Engineer: The target is coenzyme PQQ synthesis protein D (PqqD) from an unclassified Thermococcus: MEWIYSKKPKVVEGIIAIEEEGKMKLFNPTTGKKHVLNTTGKYIFQLCDGEKTVEDIWKLVVRDFNCSNIKKVKEDVCRFLYLLAKRGYIEFKE

The starting design is a 63-residue minibinder: PLEEAYGLRELDDERASRAFRAIVRKYAHRLSPAMIEVFRRFLNGELDSDEAYREFVRAVEAQ

A model of the two together, with the target as the first chain:
């Protein structure tokens, strides 16, 4: 899993994202599916710009949410990004 | 649950209609305030995908 940390997640073109009361609702016109993200998920999703690495992202989560369990944050961020990719919302760039 | 930690939750099981999906793909990069309101209503369950399609077409025409 070392190689995932250097990948650069990027939101897929054409994904619709609407912010509402600290959450974010997503629609993928390719899959036709709808999802909702909570505050933390929204924060991570908005960092998926194709320029920040997975490593950059988990470090920002640790910093901005004052997390003490860094190993758990690394694992949770990676798993979350994988789930976003599985649902067609992001892709991992080199 | 993991969804509550980072909150990726599916809103419903039904896929949006092909017509709505196609027009959304065409305009996804140029969303007007009226189009955003259609999406808000659609994502909140106030409109089904056929209703959302008709409202989106009206929003496109109002640009």
């Amino acid at each position: 899993m070392e190689w995932i940390y250097s990948k650069k997640p990027k939101v897929v073109e054409g994904i619709i994202a609407i912010e509402e009361e600290g959450k974010m609702k997503l629609f993928n016109p390719t899959t036709g599916k709808k999802h909702v993200l909570n505050t933390t998920g929204k924060y991570i999703f908005q960092l998926c710009d194709g320029e920040k690495t997975v490593e950059d992202i988990w470090k920002l989560v640790v910093r901005d949410f004052n997390c003490s369990n860094i190993k758990k944050v690394k694992e949770d961020v990676c798993r979350f990004l994988y789930l976003l990719a599985k649902r067609g919302y992001i892709e991992f760039k080199e | 649950p993991l969804e509550e930690a980072y909150g990726l939750r599916e809103l419903d099981d039904e896929r949006a209609s092909r017509a709505f999906r196609a027009i959304v793909r065409k305009y996804a990069h140029r969303l007007s305030p009226a189009m955003i309101e259609v999406f808000r209503r659609f994502l909140n369950g106030e409109l089904d995908s056929d209703e959302a399609y008709r409202e989106f077409v009206r929003a496109v025409e109002a640009q």

Where does it sit?

Analyst: Its strand pairs with the target's strand around K34 to V36, while its N-terminal loop reaches the target helix bearing R79, F80 and L83. Two binder helices cover the target's hydrophobic I16, I18, F27 and P29. All structures and binding outcomes here are computed predictions, not measurements.

Engineer: Each round is compared with the best design so far, the reference. What does A28→L/L43→Q do to the starting binder?

Analyst: Predicted affinity falls sharply. In the reference, the binder's loop residue A28 rests against target G14, and its L43, in helix 2, lies on target I18, K25 and K34. The variant cannot be placed reliably. Crowding at 28 or added polarity at 43 could be responsible.

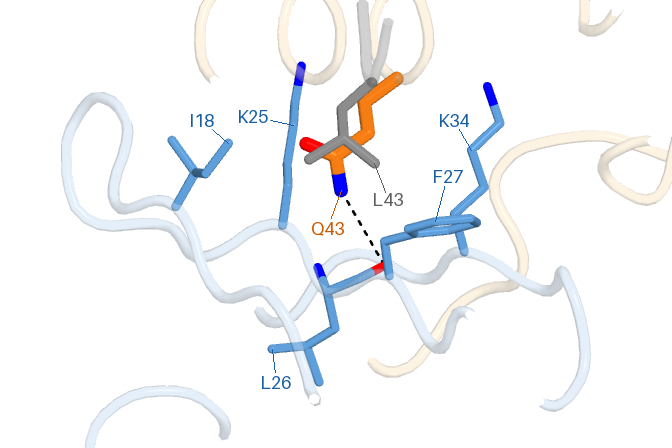
The L43→Q change, with the old side chain gray, the new one orange, and target I18, K25, F27 and K34 blue. Here and below, any dashes link polar atoms that lie close in one sampled model; the text goes by what most predictions agree on, which may be fewer bonds.

Engineer: What about F20→L, in helix 1?

Analyst: It ranks worse. Phenylalanine meets target F27, whereas leucine finds no lasting contact, probably because it lacks the ring's reach and broad face.

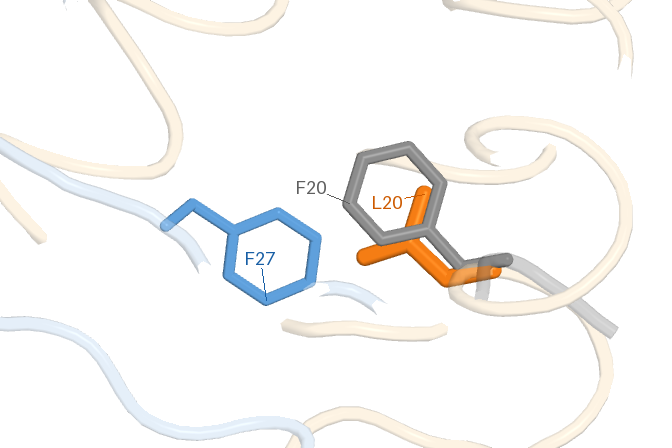
The F20→L change beside target F27.

Engineer: And R15→P, in the loop after the strand?

Analyst: Predicted affinity is essentially unchanged, so the reference stays. Arginine hydrogen-bonds to the backbone of target T31 but puts a positive charge near target K33. Proline removes both features and still touches target G32 and K33, so loss and relief may cancel.

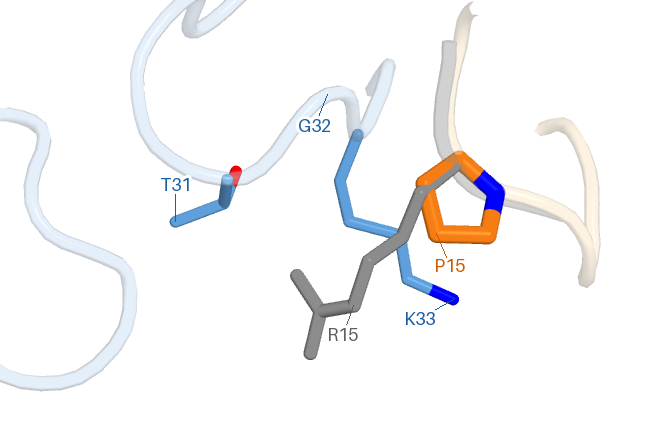
The R15→P change with target T31, G32 and K33.

Engineer: How does F42→Q fare in helix 2?

Analyst: It underperforms badly in silico. The ring lies against target F27 and K34, and with glutamine no dependable binding arrangement emerges. That suggests this spot needs a large nonpolar surface, which an amide cannot supply.

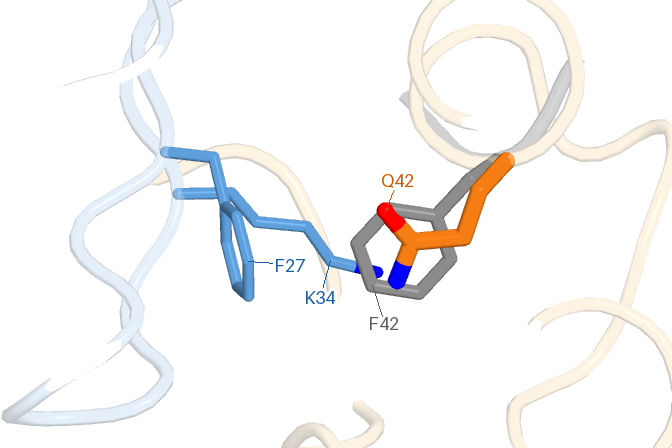
The F42→Q change beside target F27 and K34.

Engineer: What happens next door with L43→I?

Analyst: It is inferior by the score. Isoleucine keeps target K25 and K34 but trades I18 for F27, and binder L11 loses target K25. Both side chains are hydrophobic, so the position of the branch probably matters.

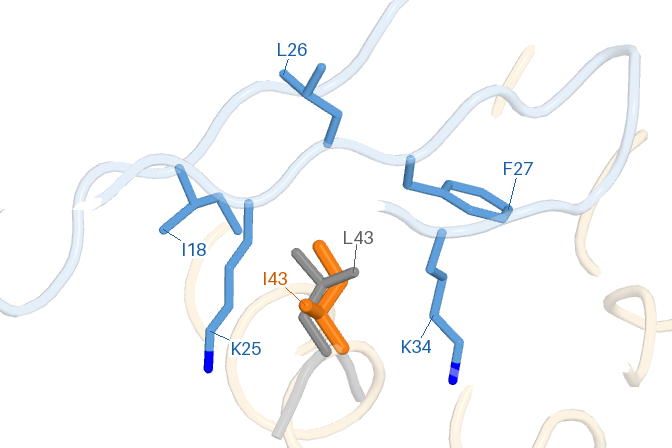
The L43→I change among target I18, K25, F27 and K34.

Engineer: And E10→H/L31→F, in the strand and a loop?

Analyst: The pair is predicted to diminish binding. Histidine gives up the salt bridge to target K33 and hydrogen-bonds to target H35, while phenylalanine settles onto target I16, which leucine only grazed. The lost charge pair may outweigh the gains, but neither change is isolated.

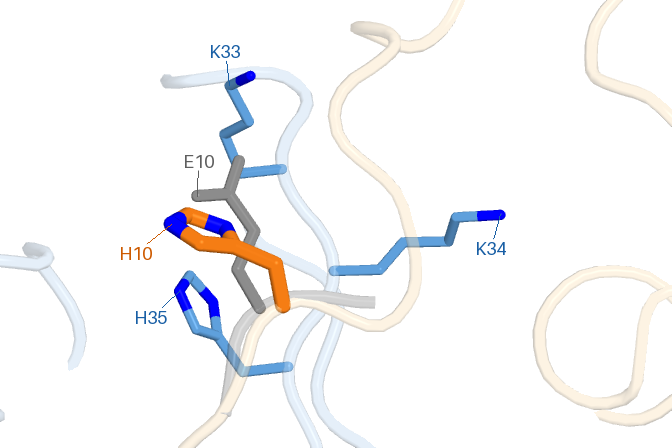
The E10→H change with target K33, K34 and H35.

Engineer: What does R15→Y give?

Analyst: Predicted affinity falls. Tyrosine touches target K33 but loses T31 and G32, and binder D13 loses its backbone hydrogen bond to target K33. Proline also gives up T31 without penalty, so a bulky ring unsettling the loop is the likelier explanation.

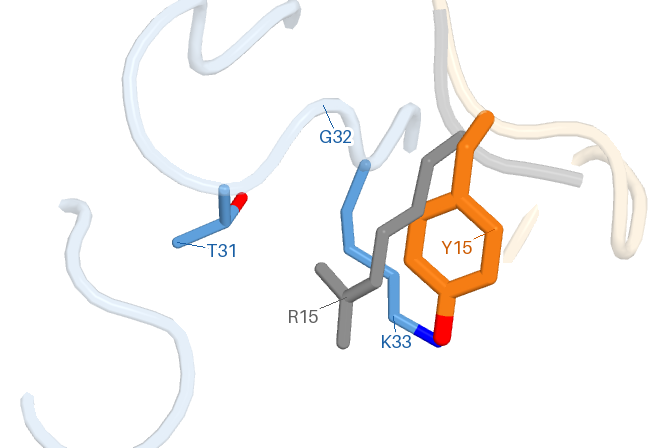
The R15→Y change near target T31, G32 and K33.

Engineer: How about two loop changes, L2→I/D13→H?

Analyst: Together they rank worse. Isoleucine spreads from target R79 onto D76, F80 and L83 as well, while histidine loses aspartate's backbone hydrogen bond to target K33 and has no consistent partner. Wider contact with the target helix does not ensure a gain, though either change could carry the cost.

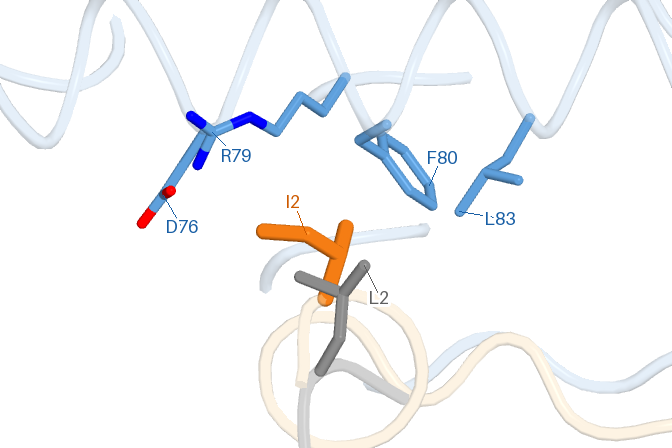
The L2→I change against target D76, R79, F80 and L83.

Engineer: And F39→L, in helix 2?

Analyst: It outperforms the reference in silico and replaces it. Leucine keeps target I16 and F27 but releases I18. Binder L43 now reaches target F27 and binder E3 forms a salt bridge with target R87, although backbone hydrogen bonds to target G32 and K33 disappear. The smaller side chain may let the helix seat more comfortably.

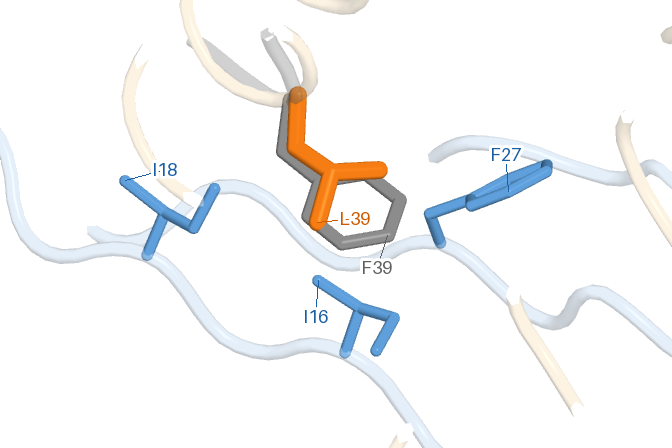
The F39→L change with target I16, I18 and F27.

Engineer: With L39 carried forward, what does L8→A do in the strand?

Analyst: It ranks about the same and is not adopted. Leucine touches target H35, L37, F80, L83 and L84, while alanine keeps only F80 and L83. The extra hydrophobic contact apparently brings little net benefit.

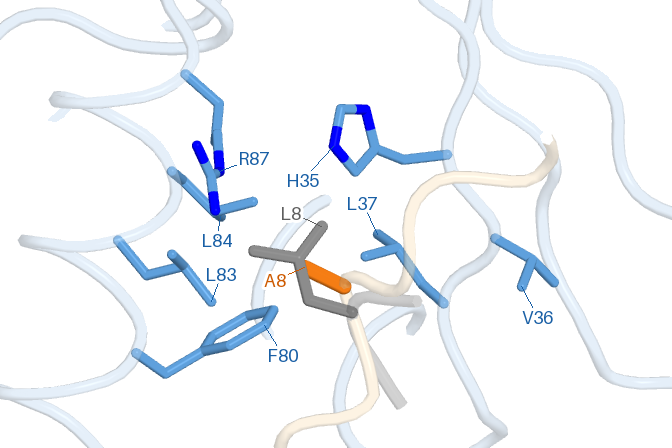
The L8→A change among target H35, L37, F80, L83 and L84.

Engineer: What about R40→N, in helix 2?

Analyst: It is predicted to diminish binding. Arginine lies along target I18 and forms a salt bridge with target E20. The shorter, neutral asparagine only brushes I18, and binder N44 loses its hydrogen bond to E20 too. Reach and charge both plausibly count.

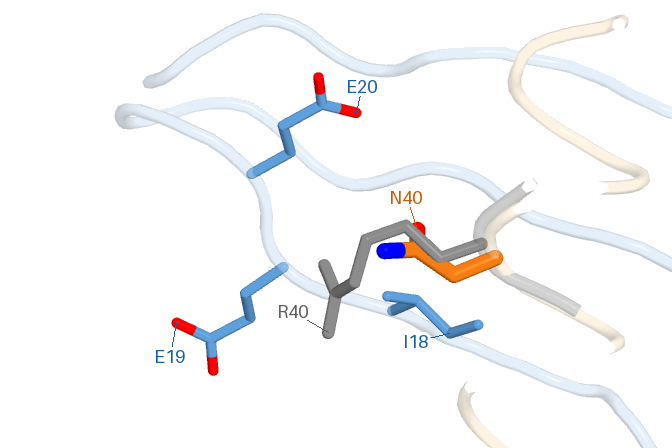
The R40→N change beside target I18, E19 and E20.

Engineer: And E10→D/R15→E?

Analyst: That variant ranks far worse. Aspartate hydrogen-bonds to target H35 but lacks the salt bridge to target K33, perhaps because it is shorter. Glutamate at 15 loses the hydrogen bond to target T31 and gains no salt bridge with K33, despite its opposite charge. Their shares of the decline are unknown.

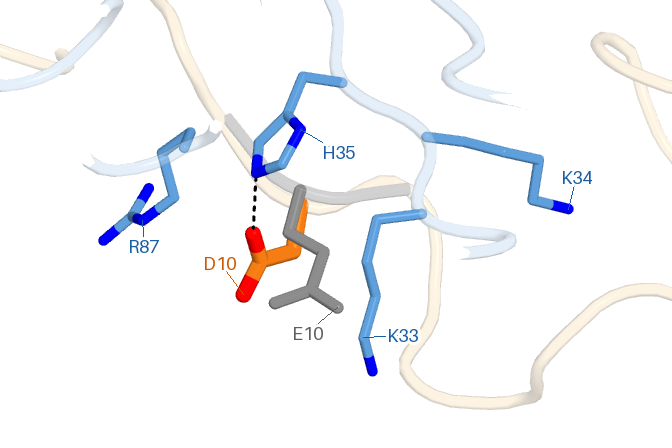
The E10→D change with target K33, K34, H35 and R87.

Engineer: What comes of R15→S/V24→L?

Analyst: Predicted affinity falls steeply. Serine loses the bond to target T31. Leucine, in helix 1, meets target I16, F27 and P29 just as valine does, yet binder F20 and F42 both leave target F27. Extra bulk at 24 may displace them, though serine could contribute.

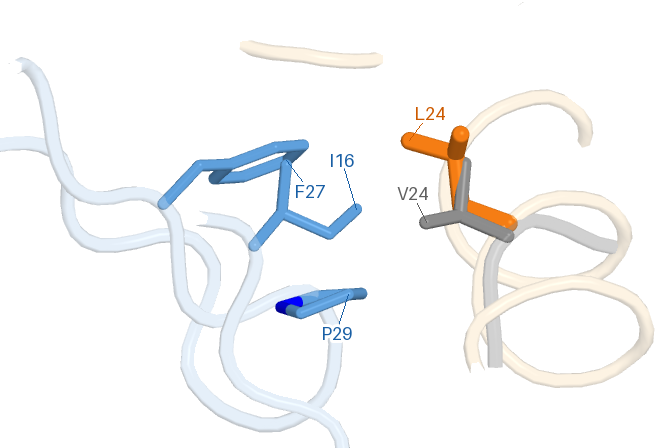
The V24→L change against target I16, F27 and P29.

Engineer: How does I36→M do, in helix 2?

Analyst: It is level by the score, so isoleucine stays. Methionine rests on target I18, which isoleucine only skims, but ordering a flexible side chain may offset that contact.

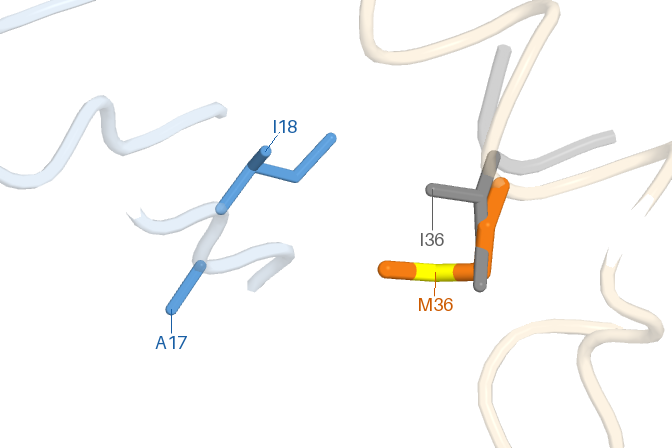
The I36→M change beside target A17 and I18.

Engineer: And L8→A/D13→G?

Analyst: Predicted affinity rises, making this the new reference. Alanine only grazes leucine's former partners, and glycine brushes target K34 where aspartate had no stable contact. Backbone hydrogen bonds appear from binder G7 to target N38 and binder E14 to target K34, while salt bridges to target K34 and R87 go. Since L8→A alone is neutral, glycine probably helps, alone or with alanine, by letting the loop bend differently.

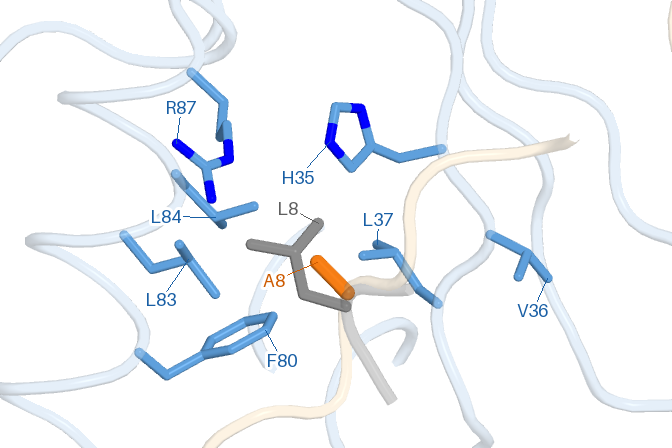
The L8→A change with target H35, V36, L37, F80 and L83.

Engineer: From that reference, what does R21→Q/L39→F do?

Analyst: It is far inferior by the score. Glutamine, in helix 1, still touches target P29 and G32 but loses arginine's hydrogen bonds to the backbone of target P29 and T30. Phenylalanine regains target I18 yet undoes an earlier favorable change. Both may contribute.

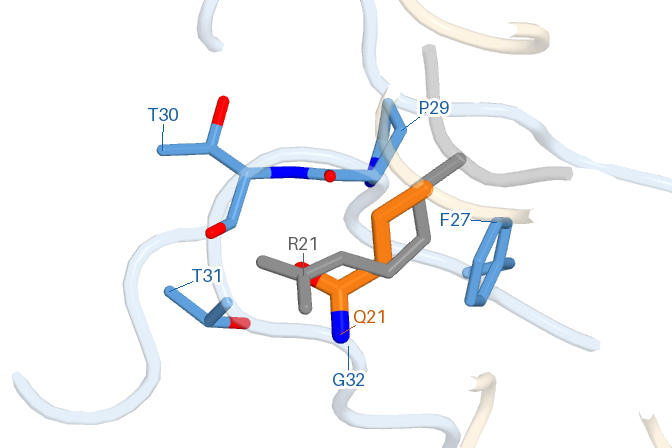
The R21→Q change near target P29, T30 and G32.

Engineer: And L11→Y/R40→Y?

Analyst: The pair underperforms heavily in silico. Tyrosine at loop position 11 keeps target K25, K34, H35 and V36, including the backbone bond to K34, and tyrosine at 40 keeps target I18 and E20. Binder G7 loses its bond to target N38, but binder A5 gains one. The contacts do not explain so large a drop.

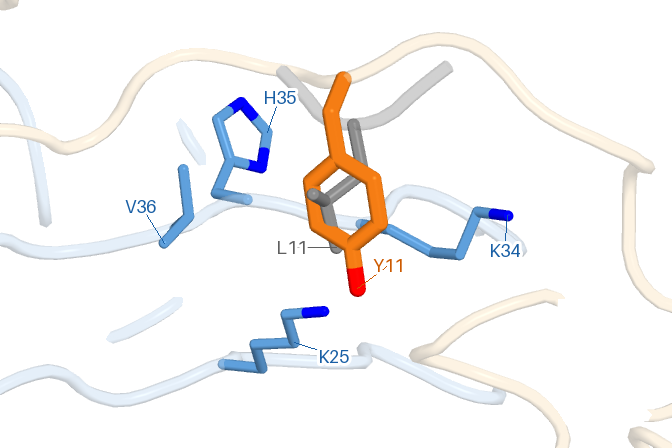
The L11→Y change among target K25, K34, H35 and V36.

Engineer: Which design is best overall?

Analyst: The one carrying L8→A/D13→G/F39→L, which ranks far better than the start and has a confidently predicted interface: PLEEAYGARELDGERASRAFRAIVRKYAHRLSPAMIEVLRRFLNGELDSDEAYREFVRAVEAQ

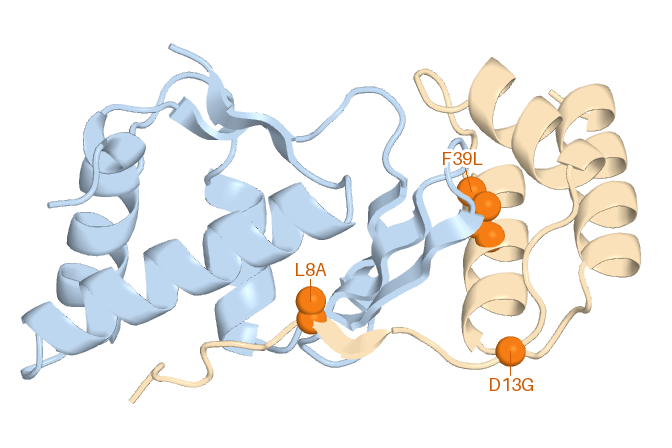
The whole final complex, with the target pale blue, the binder pale orange and side chains that differ from the start as orange spheres.

Engineer: What does this target want from a binder?

Analyst: The predictions favor backbone pairing with target N38, V36 and K34, supplied by binder G7, R9 and L11. Alanine suffices at binder position 8, and glycine at 13 suits the adjoining loop in that setting.

They also favor a closely fitted hydrophobic cover over target I16, I18, F27 and P29. On the binder, that means keeping phenylalanine at 20 and 42, leucine at 39 and 43, and probably valine at 24. Around the rim, long polar side chains appear useful: binder R21 for the backbone of target P29 and T30, and binder R40 beside target E20.

The predictions argue against a polar residue at binder position 42, isoleucine at 43 and tyrosine at 15. Replacing binder E10, L11 or R21 also looks risky, although that evidence comes only from paired changes. Fit seems to matter more here than added contact.